# Substitutions in a minibinder against a Halieaceae DUF2490 protein

The binder covers a stretch of the target's β-strands and adjoining loops, a surface rich in arginine, with scattered acidic residues and patches of leucine, isoleucine and aromatic side chains. The target is a DUF2490 domain-containing protein from Halieaceae, possibly one domain of it, and the binder has 64 residues.

Target: MRVFPALLGALLFYSVLPAHAEPTINEYNAYLKKGPWTALYRRSEGTWHAQLTRKAGAFTLGYRQADLRLAREHRGSIEQALMKRGNVSLAHRLEYRSFDRSRLDDHWRYRLIVDYRHPVTDKVVAWVRLQPRLAHFGGRRLFDARDQVGLEFQFGSLRLSPFYERYALRRWDRHGGNVIGLHATIEL

Starting binder: MREEVVFRGKYVRVIIAPGPDTYYADFYDIFGDIILNLEAPLTDEGFEKLKKEAQEIARELERR

Here is the predicted structure of the unmutated complex.
Amino acid sequence: MRVFPALLGALLFYSVLPAHAEPTINEYNAYLKKGPWTALYRRSEGTWHAQLTRKAGAFTLGYRQADLRLAREHRGSIEQALMKRGNVSLAHRLEYRSFDRSRLDDHWRYRLIVDYRHPVTDKVVAWVRLQPRLAHFGGRRLFDARDQVGLEFQFGSLRLSPFYERYALRRWDRHGGNVIGLHATIEL
Amino acid sequence: MREEVVFRGKYVRVIIAPGPDTYYADFYDIFGDIILNLEAPLTDEGFEKLKKEAQEIARELERR
């Protein structure tokens, strides 16, 4: 029996959608890539993020500043590519989060990043991304996850990728929110 | 020990749960990121005071 990855992803999200209890937000991301550098700007529901990353071999260093409505976040990160086997790739990232206008303590967050990319045509890729995360602060570990599915369309140096995200809160099987979003990437 | 979703809005969700030494009220934003927490003693009185305070703050945050 053959099951398309996108169909499996849709079935997983469908299994948790029967209640309209969880919010849906829109998220718009713009990326500019040049050499080892990537600049990101994100807008969503009155918030924004700005991030700069630099790749060095298997590692990517990053700094992000975000306005999250009632908090300003400063985030440093290091990400390491771990493996690629066929259409599947694996990475992990360690993040340090610091806040202004909030009583939240600085803390570390770890995430695993599992990517699956399926070429549909020379110009279209179907993709799935799973990002389980574990934040550590106050002697506690808090789990969440961002699980995404989308299509990426190539138009020369421009890529446009609509996506859906299911946010899992505290446990991977507990639905915590939805994102309908777009990634727009320009390679320079 | 008690774990409870004490506020559920579009922009803010708050969960109270026991930690090692205190109850925590954790505030999550629209991206699911934790953005604020509060603490109270691990007692029934502490839980109820924390819930009341957290709900007041969450209502203000949601109204923005």

Every structure and every effect on binding described here is computed, and none is measured. Each variant is built from, and compared with, the best design so far, called the parent. Substitutions are always in the binder.

## K10S, R13F and D26F

These substitutions remove charges from the binder. Lys10 pairs with the target's Glu45, Arg13 with its Glu22 and the Gly176 backbone, and Asp26 with its Arg140 and Arg170. The variant is disfavored by the calculation and is dropped. No reliable bound arrangement emerges. Lost salt bridges are a plausible cause, though no single substitution can be blamed.

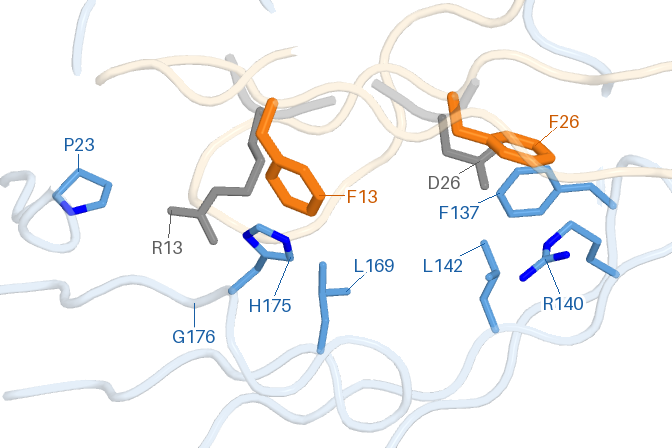
R13F and D26F near the target's Arg140, Leu169 and Gly176, with old side chains in gray, new ones in orange and target residues in blue. Dashes in these pictures mark polar contacts in a single prediction; the text goes by what most predictions agree on, which may be fewer bonds.

## D26N

Asp26, on the binder's third strand, bridges the target's Arg140 and Arg170. With asparagine there, the design is predicted to bind worse, and the parent stays. The binder again finds no dependable placement. Asparagine keeps aspartate's shape without its charge, so the negative charge itself probably matters.

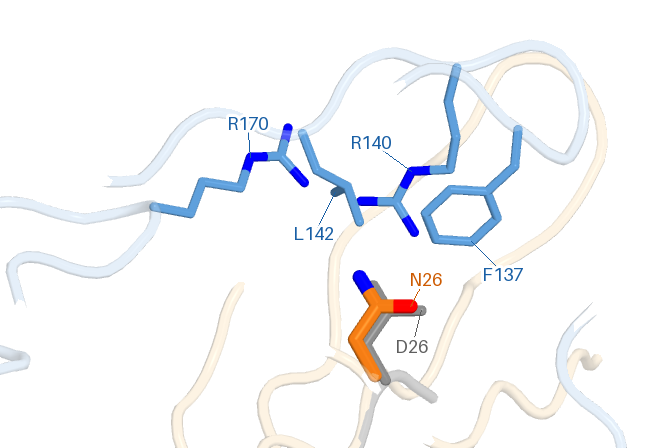
D26N beside the target's Arg140 and Arg170.

## E3K, K10D and D26E

The binder's Glu3 and Lys10, paired with the target's Arg174 and Glu45 respectively, have their charges reversed, while Asp26 is lengthened beside the target's Arg140 and Arg170. By the model, this variant is less likely to bind, and it is set aside. Its position on the target is uncertain. Either reversal could turn attraction into repulsion, so Glu26 cannot be judged separately.

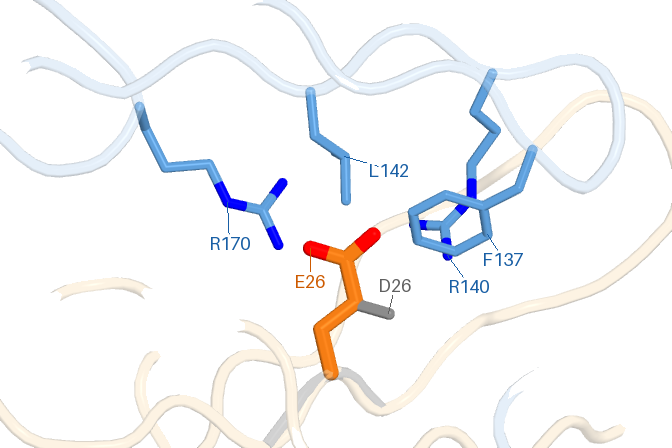
D26E, with the variant laid onto the parent's pose, near the target's Arg140 and Arg170.

## R8D and A17R

Arg8, on the binder's first strand, forms a salt bridge with the target's Glu22, and Ala17, on the second, grazes its Arg170. The calculation disfavors the pair, leaving the parent in place. No convincing complex forms. Each new side chain would face a like charge, which may explain the result.

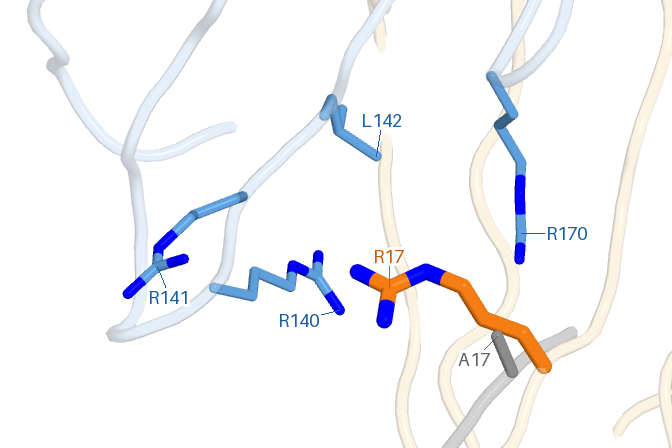
A17R near the target's Arg140 and Arg170.

## F31W and L61I

The binder's loop residue Phe31 rests against the target's Glu27, Arg42, Ser44 and Thr47, and Leu61, in the helix, against its Leu70. Predicted binding is essentially unchanged, so neither substitution is kept. Trp31 hydrogen-bonds to the target's Glu27 and reaches its His49 and Leu68, while Ile61 still meets Leu70. The site seems to have room for a larger ring, without clear benefit in this combination.

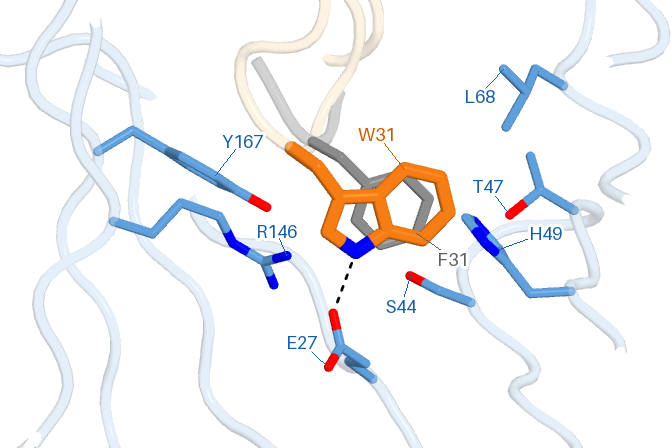
F31W among the target's Glu27, Ser44, Thr47, His49 and Leu68.

## R8M and R13K

The binder's Arg8 and Arg13 both pair with the target's Glu22, and Arg13 also bonds to its Gly176 backbone. This variant is favored by the calculation and becomes the parent. Met8 only brushes the target's Glu22, His175 and Gly176, while Lys13 hydrogen-bonds to its Tyr167 and lies along its Leu169. The Glu22 salt bridges appear dispensable, and slimmer side chains may fit better here.

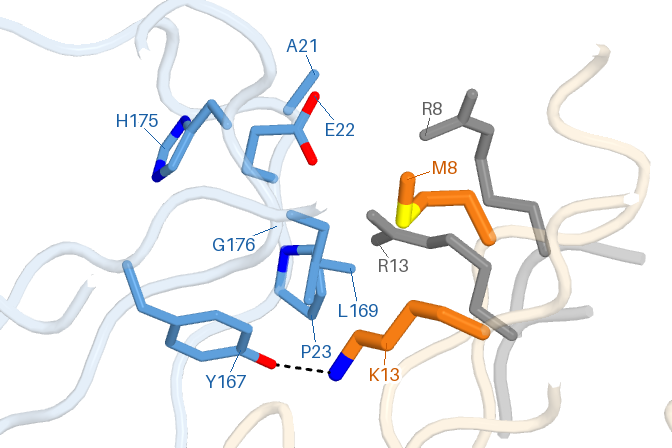
R8M and R13K near the target's Glu22, Tyr167, Leu169 and Gly176.

## K13R

Arginine returns in place of the binder's Lys13, which contacts the target's Tyr167 and Leu169. The design is predicted to bind worse, so lysine stays. Arg13 keeps the bond to Tyr167 but trades Leu169 for the target's Pro23 and Gly176 backbone. Since the charge is the same, shape probably decides the preference, at least alongside Met8.

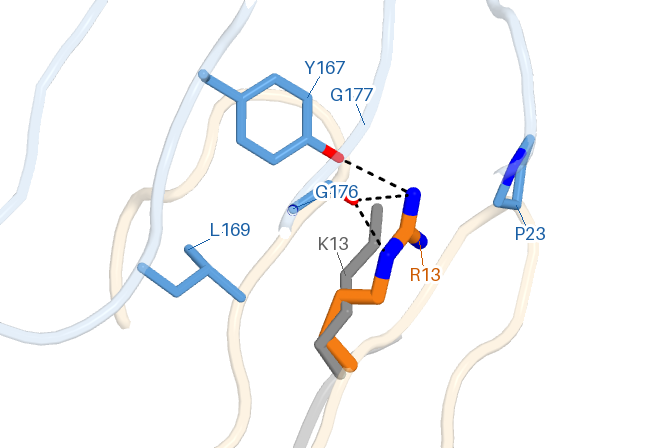
K13R near the target's Pro23, Tyr167, Leu169 and Gly176.

## E3D and F31V

Both binder side chains shrink. Glu3 pairs with the target's Arg174, and Phe31 now touches its Ile25, Glu27, Arg42, Ser44 and His49. The model rates the variant less likely to bind, and it is discarded. Asp3 switches to the target's Arg170, and Val31 meets only its Arg146. Valine may give up the ring's contacts without offering a polar bond in return, although Asp3 could also contribute.

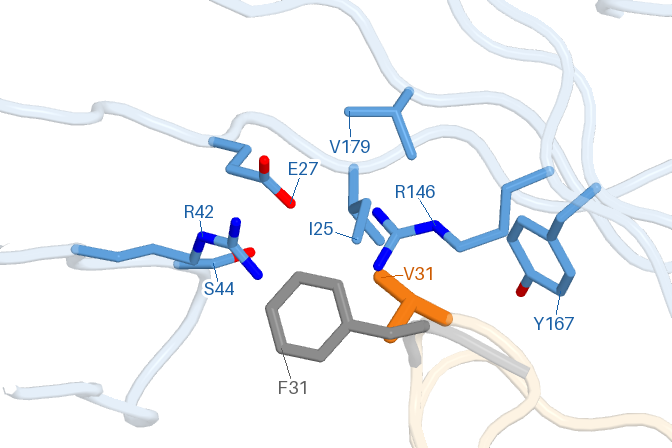
F31V near the target's Ile25, Glu27, Arg42 and Arg146.

## I30V and L36F

The binder's loop residue Ile30 sits against the target's Ile25, Ser44 and Glu45, with a backbone bond to its Tyr167. Leu36, on the fourth strand, skims the target's Ser102 and Leu104. The calculation rates variant and parent about equally, and the parent is retained. Val30 loses the Ser44 contact, while Phe36 settles against the target's Leu70 and Ser102. A loss and a gain may be cancelling.

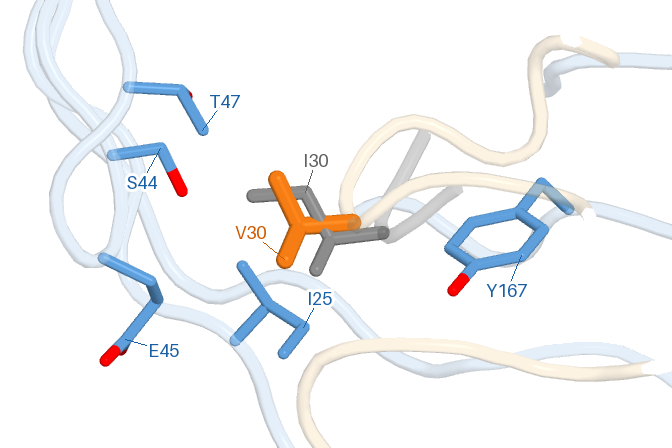
I30V beside the target's Ile25, Ser44 and Glu45.

## Y24T, L36Y and L61Y

In the parent, Tyr24 lies against the target's Arg140, Leu36 lightly meets its Ser102 and Leu104, and Leu61 touches its Leu70 and bonds through the backbone to its Arg69. Together the substitutions are disfavored by the calculation, and none is kept. Thr24 hydrogen-bonds to Arg140, Tyr36 contacts Ser102, and Tyr61 adds a bond to the target's Leu68 backbone. These contacts look reasonable and do not explain the decline.

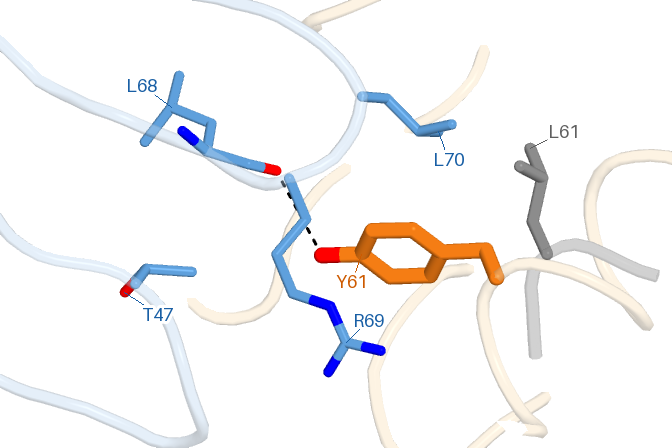
L61Y against the target's Leu68, Arg69 and Leu70.

## M8E

The binder's Met8 makes only glancing contact with the target's Glu22, His175 and Gly176. With glutamate, the design is predicted to bind far worse, and methionine stays. The model can no longer place the binder with confidence. Repulsion from Glu22 is the likely reason, consistent with the earlier variant containing R8D. Even a lightly touching position can be sensitive to charge.

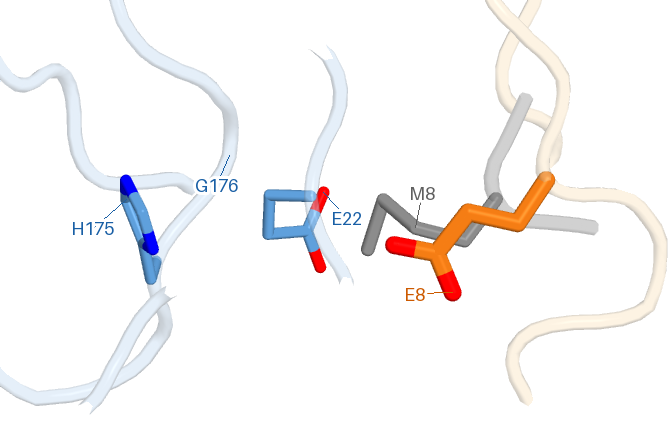
M8E near the target's Glu22, His175 and Gly176.

## I30L and L36F

The binder's Ile30, against the target's Ile25, Ser44 and Glu45, becomes leucine, and Leu36, at the edge of its Ser102 and Leu104, becomes phenylalanine. The result is more likely to bind, by the model, and is the new parent. Leu30 keeps Ile25, Glu45 and the backbone bond to the target's Tyr167, and reaches its Thr47. Phe36 makes only light contacts in this structure. The earlier L36F variant differs only in having Val30, so leucine's longer reach probably suits this site better than valine.

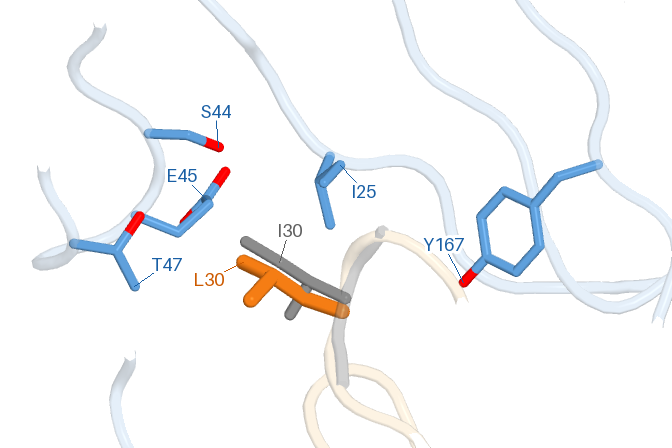
I30L near the target's Ile25, Glu45, Thr47 and Tyr167.

## G9P and Y28W

Gly9, in a binder loop, just reaches the target's Pro23, and Tyr28, on the third strand, leans on its Leu169. The calculation strongly disfavors this variant, and it is dropped. Pro9 remains marginal, while Trp28 extends to the target's Leu142 and Asp144. The binder's Tyr11 and Lys13 lose their hydrogen bonds to the target's Glu45 and Tyr167. Proline may strain the turn, or tryptophan may displace its neighbors.

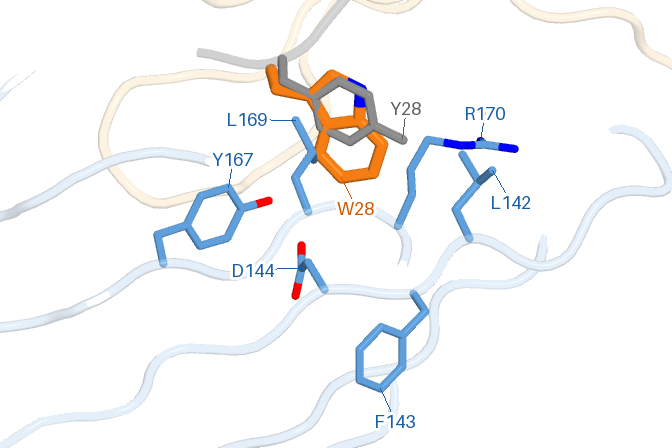
Y28W among the target's Leu142, Asp144 and Leu169.

## N37D

Asn37, on the binder's fourth strand, rests against the target's Leu104. Aspartate is predicted to bind better and is carried forward. Asp37 keeps that contact and forms salt bridges with the target's Arg103 and Arg140, and the binder's Glu39 also engages Arg103. As at position 26, a carboxylate seems to suit the surrounding arginines better than a neutral amide.

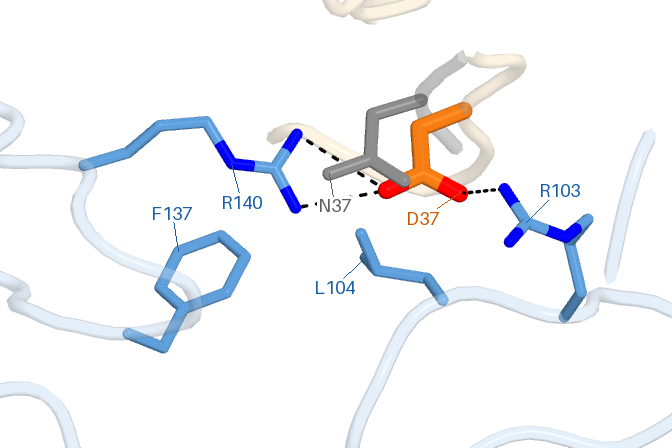
N37D near the target's Arg103, Leu104 and Arg140.

## A17I, F31N and I35V

The binder's Ala17 grazes the target's Arg170, and Phe31 touches its Ile25, Glu27, Ser44, His49 and Arg146. Ile35 meets the target's Leu68 and Leu70, with a backbone bond to its Ser102. The calculation favors the combination, which becomes the parent. Ile17 stays peripheral, Asn31 hydrogen-bonds to Glu27 and touches Arg146, and Val35 adds the target's Phe99 to its contacts. An amide may suit the charged surroundings of position 31, but the gain cannot be assigned to one substitution.

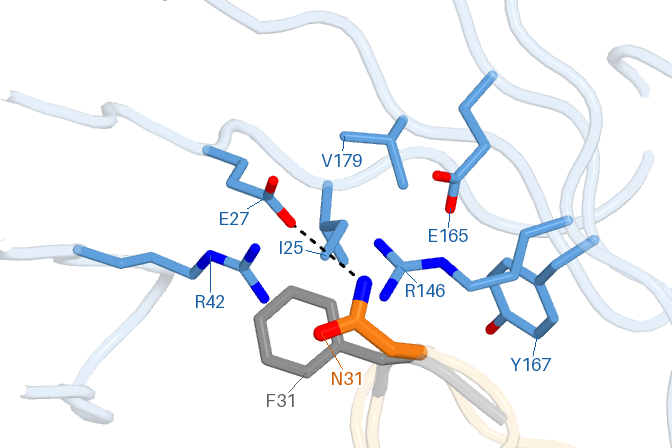
F31N near the target's Glu27 and Arg146.

## K13L, L30A and D33E

In the parent, Lys13 contacts the target's Tyr167 and Leu169, and Leu30 covers its Ile25, Ser44 and Glu45. Asp33, in the same loop as Leu30, pairs with the target's Arg75, Arg109 and Arg133. This variant is much less likely to bind, by the model, and is discarded. Leu13 loses the Tyr167 hydrogen bond, and Ala30 keeps only its backbone bond. Glu33 exchanges Arg75 for the target's Arg97 and Arg146. Lost contacts at 13 and 30 are plausible causes, but the longer acid may also matter.

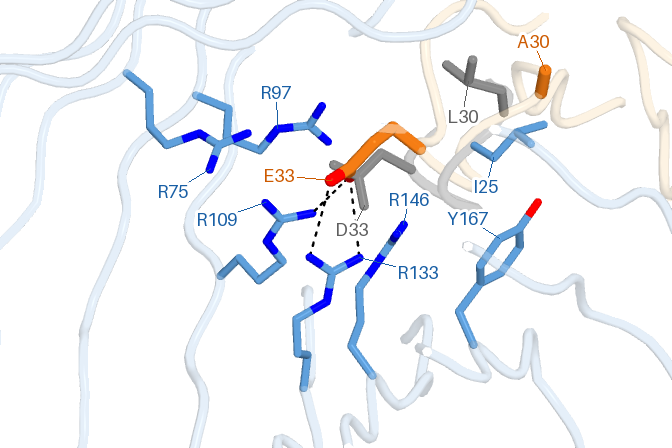
D33E and L30A near the target's Ile25, Arg75, Arg97, Arg109, Arg133 and Arg146.

## K10D

The binder's Lys10 now lies along the target's Pro23 and Ile25. With aspartate, predicted binding is far worse, so lysine is retained. Asp10 holds no stable contact, and the neighboring Tyr11 loses its hydrogen bond to the target's Glu45. A short acid probably cannot replace lysine's hydrocarbon stem, and may also be repelled by Glu45.

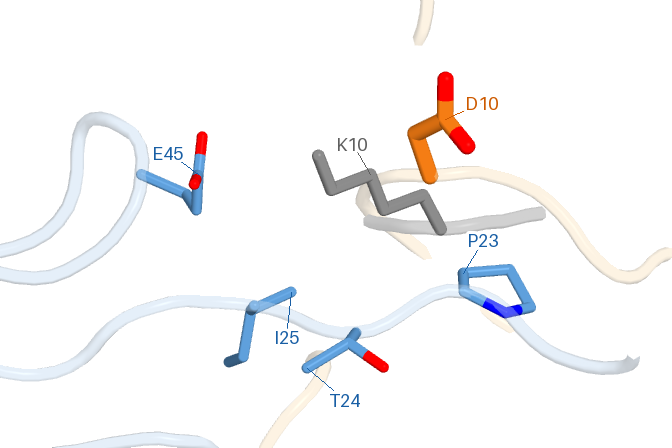
K10D near the target's Pro23, Ile25 and Glu45.

## F36V

In the current parent, Phe36 sits against the target's Leu70 and Ser102. Valine is heavily disfavored by the calculation and is not adopted. Val36 touches only the target's Arg103, and the binder's Met8 and Asn31 lose contacts elsewhere. Valine is probably too short to reach Leu70, and its effect seems to spread across the interface.

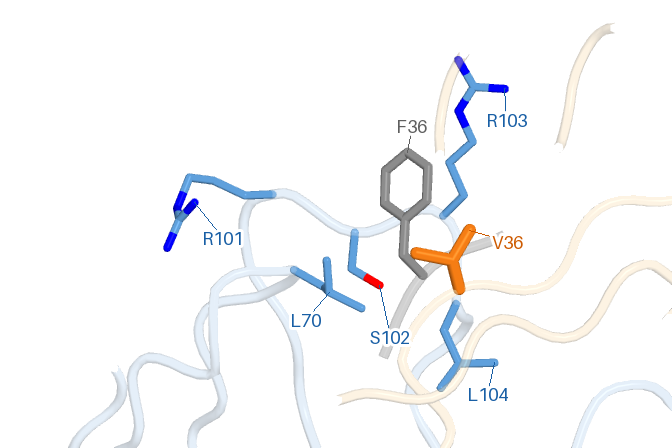
F36V near the target's Leu70, Ser102 and Arg103.

## The best design and what the predictions favor

The best design carries R8M, R13K, A17I, I30L, F31N, I35V, L36F and N37D. It is predicted to bind far better than the starting binder, with a confidently modelled interface.

Best design: MREEVVFMGKYVKVIIIPGPDTYYADFYDLNGDIVFDLEAPLTDEGFEKLKKEAQEIARELERR

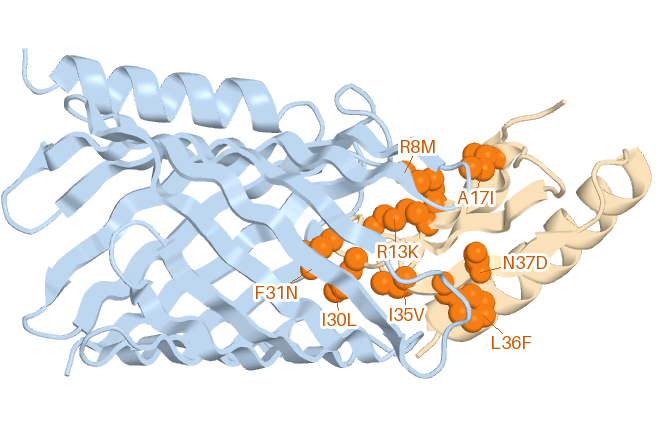
The whole final complex, with the target in pale blue, the binder in pale orange and side chains that differ from the start as orange spheres.

The predictions favor acids facing the target's arginines. The binder's Asp26 and Asp37 both pair with the target's Arg140, and each is preferred to asparagine. Asp33 sits among the target's Arg75, Arg109 and Arg133, though it is never varied alone.

They also favor enough nonpolar bulk at the hydrophobic patches: leucine at binder position 30 against the target's Ile25, and phenylalanine at 36 against its Leu70. The binder's Ile34 and Val35 add cover around the target's Leu104, Phe137 and Leu68, and bond to the target through their backbones. Position 31 is more permissive, accommodating an aromatic ring or an asparagine bonded to the target's Glu27.

Along the target's Pro23, Ile25, Tyr167 and Leu169, the model prefers long, flexible binder side chains, namely Met8, Lys10 and Lys13. It argues against acids at 8 and 10, arginine at 13, valine at 36, and Pro9 combined with Trp28. Added contacts alone do not reliably improve predicted binding.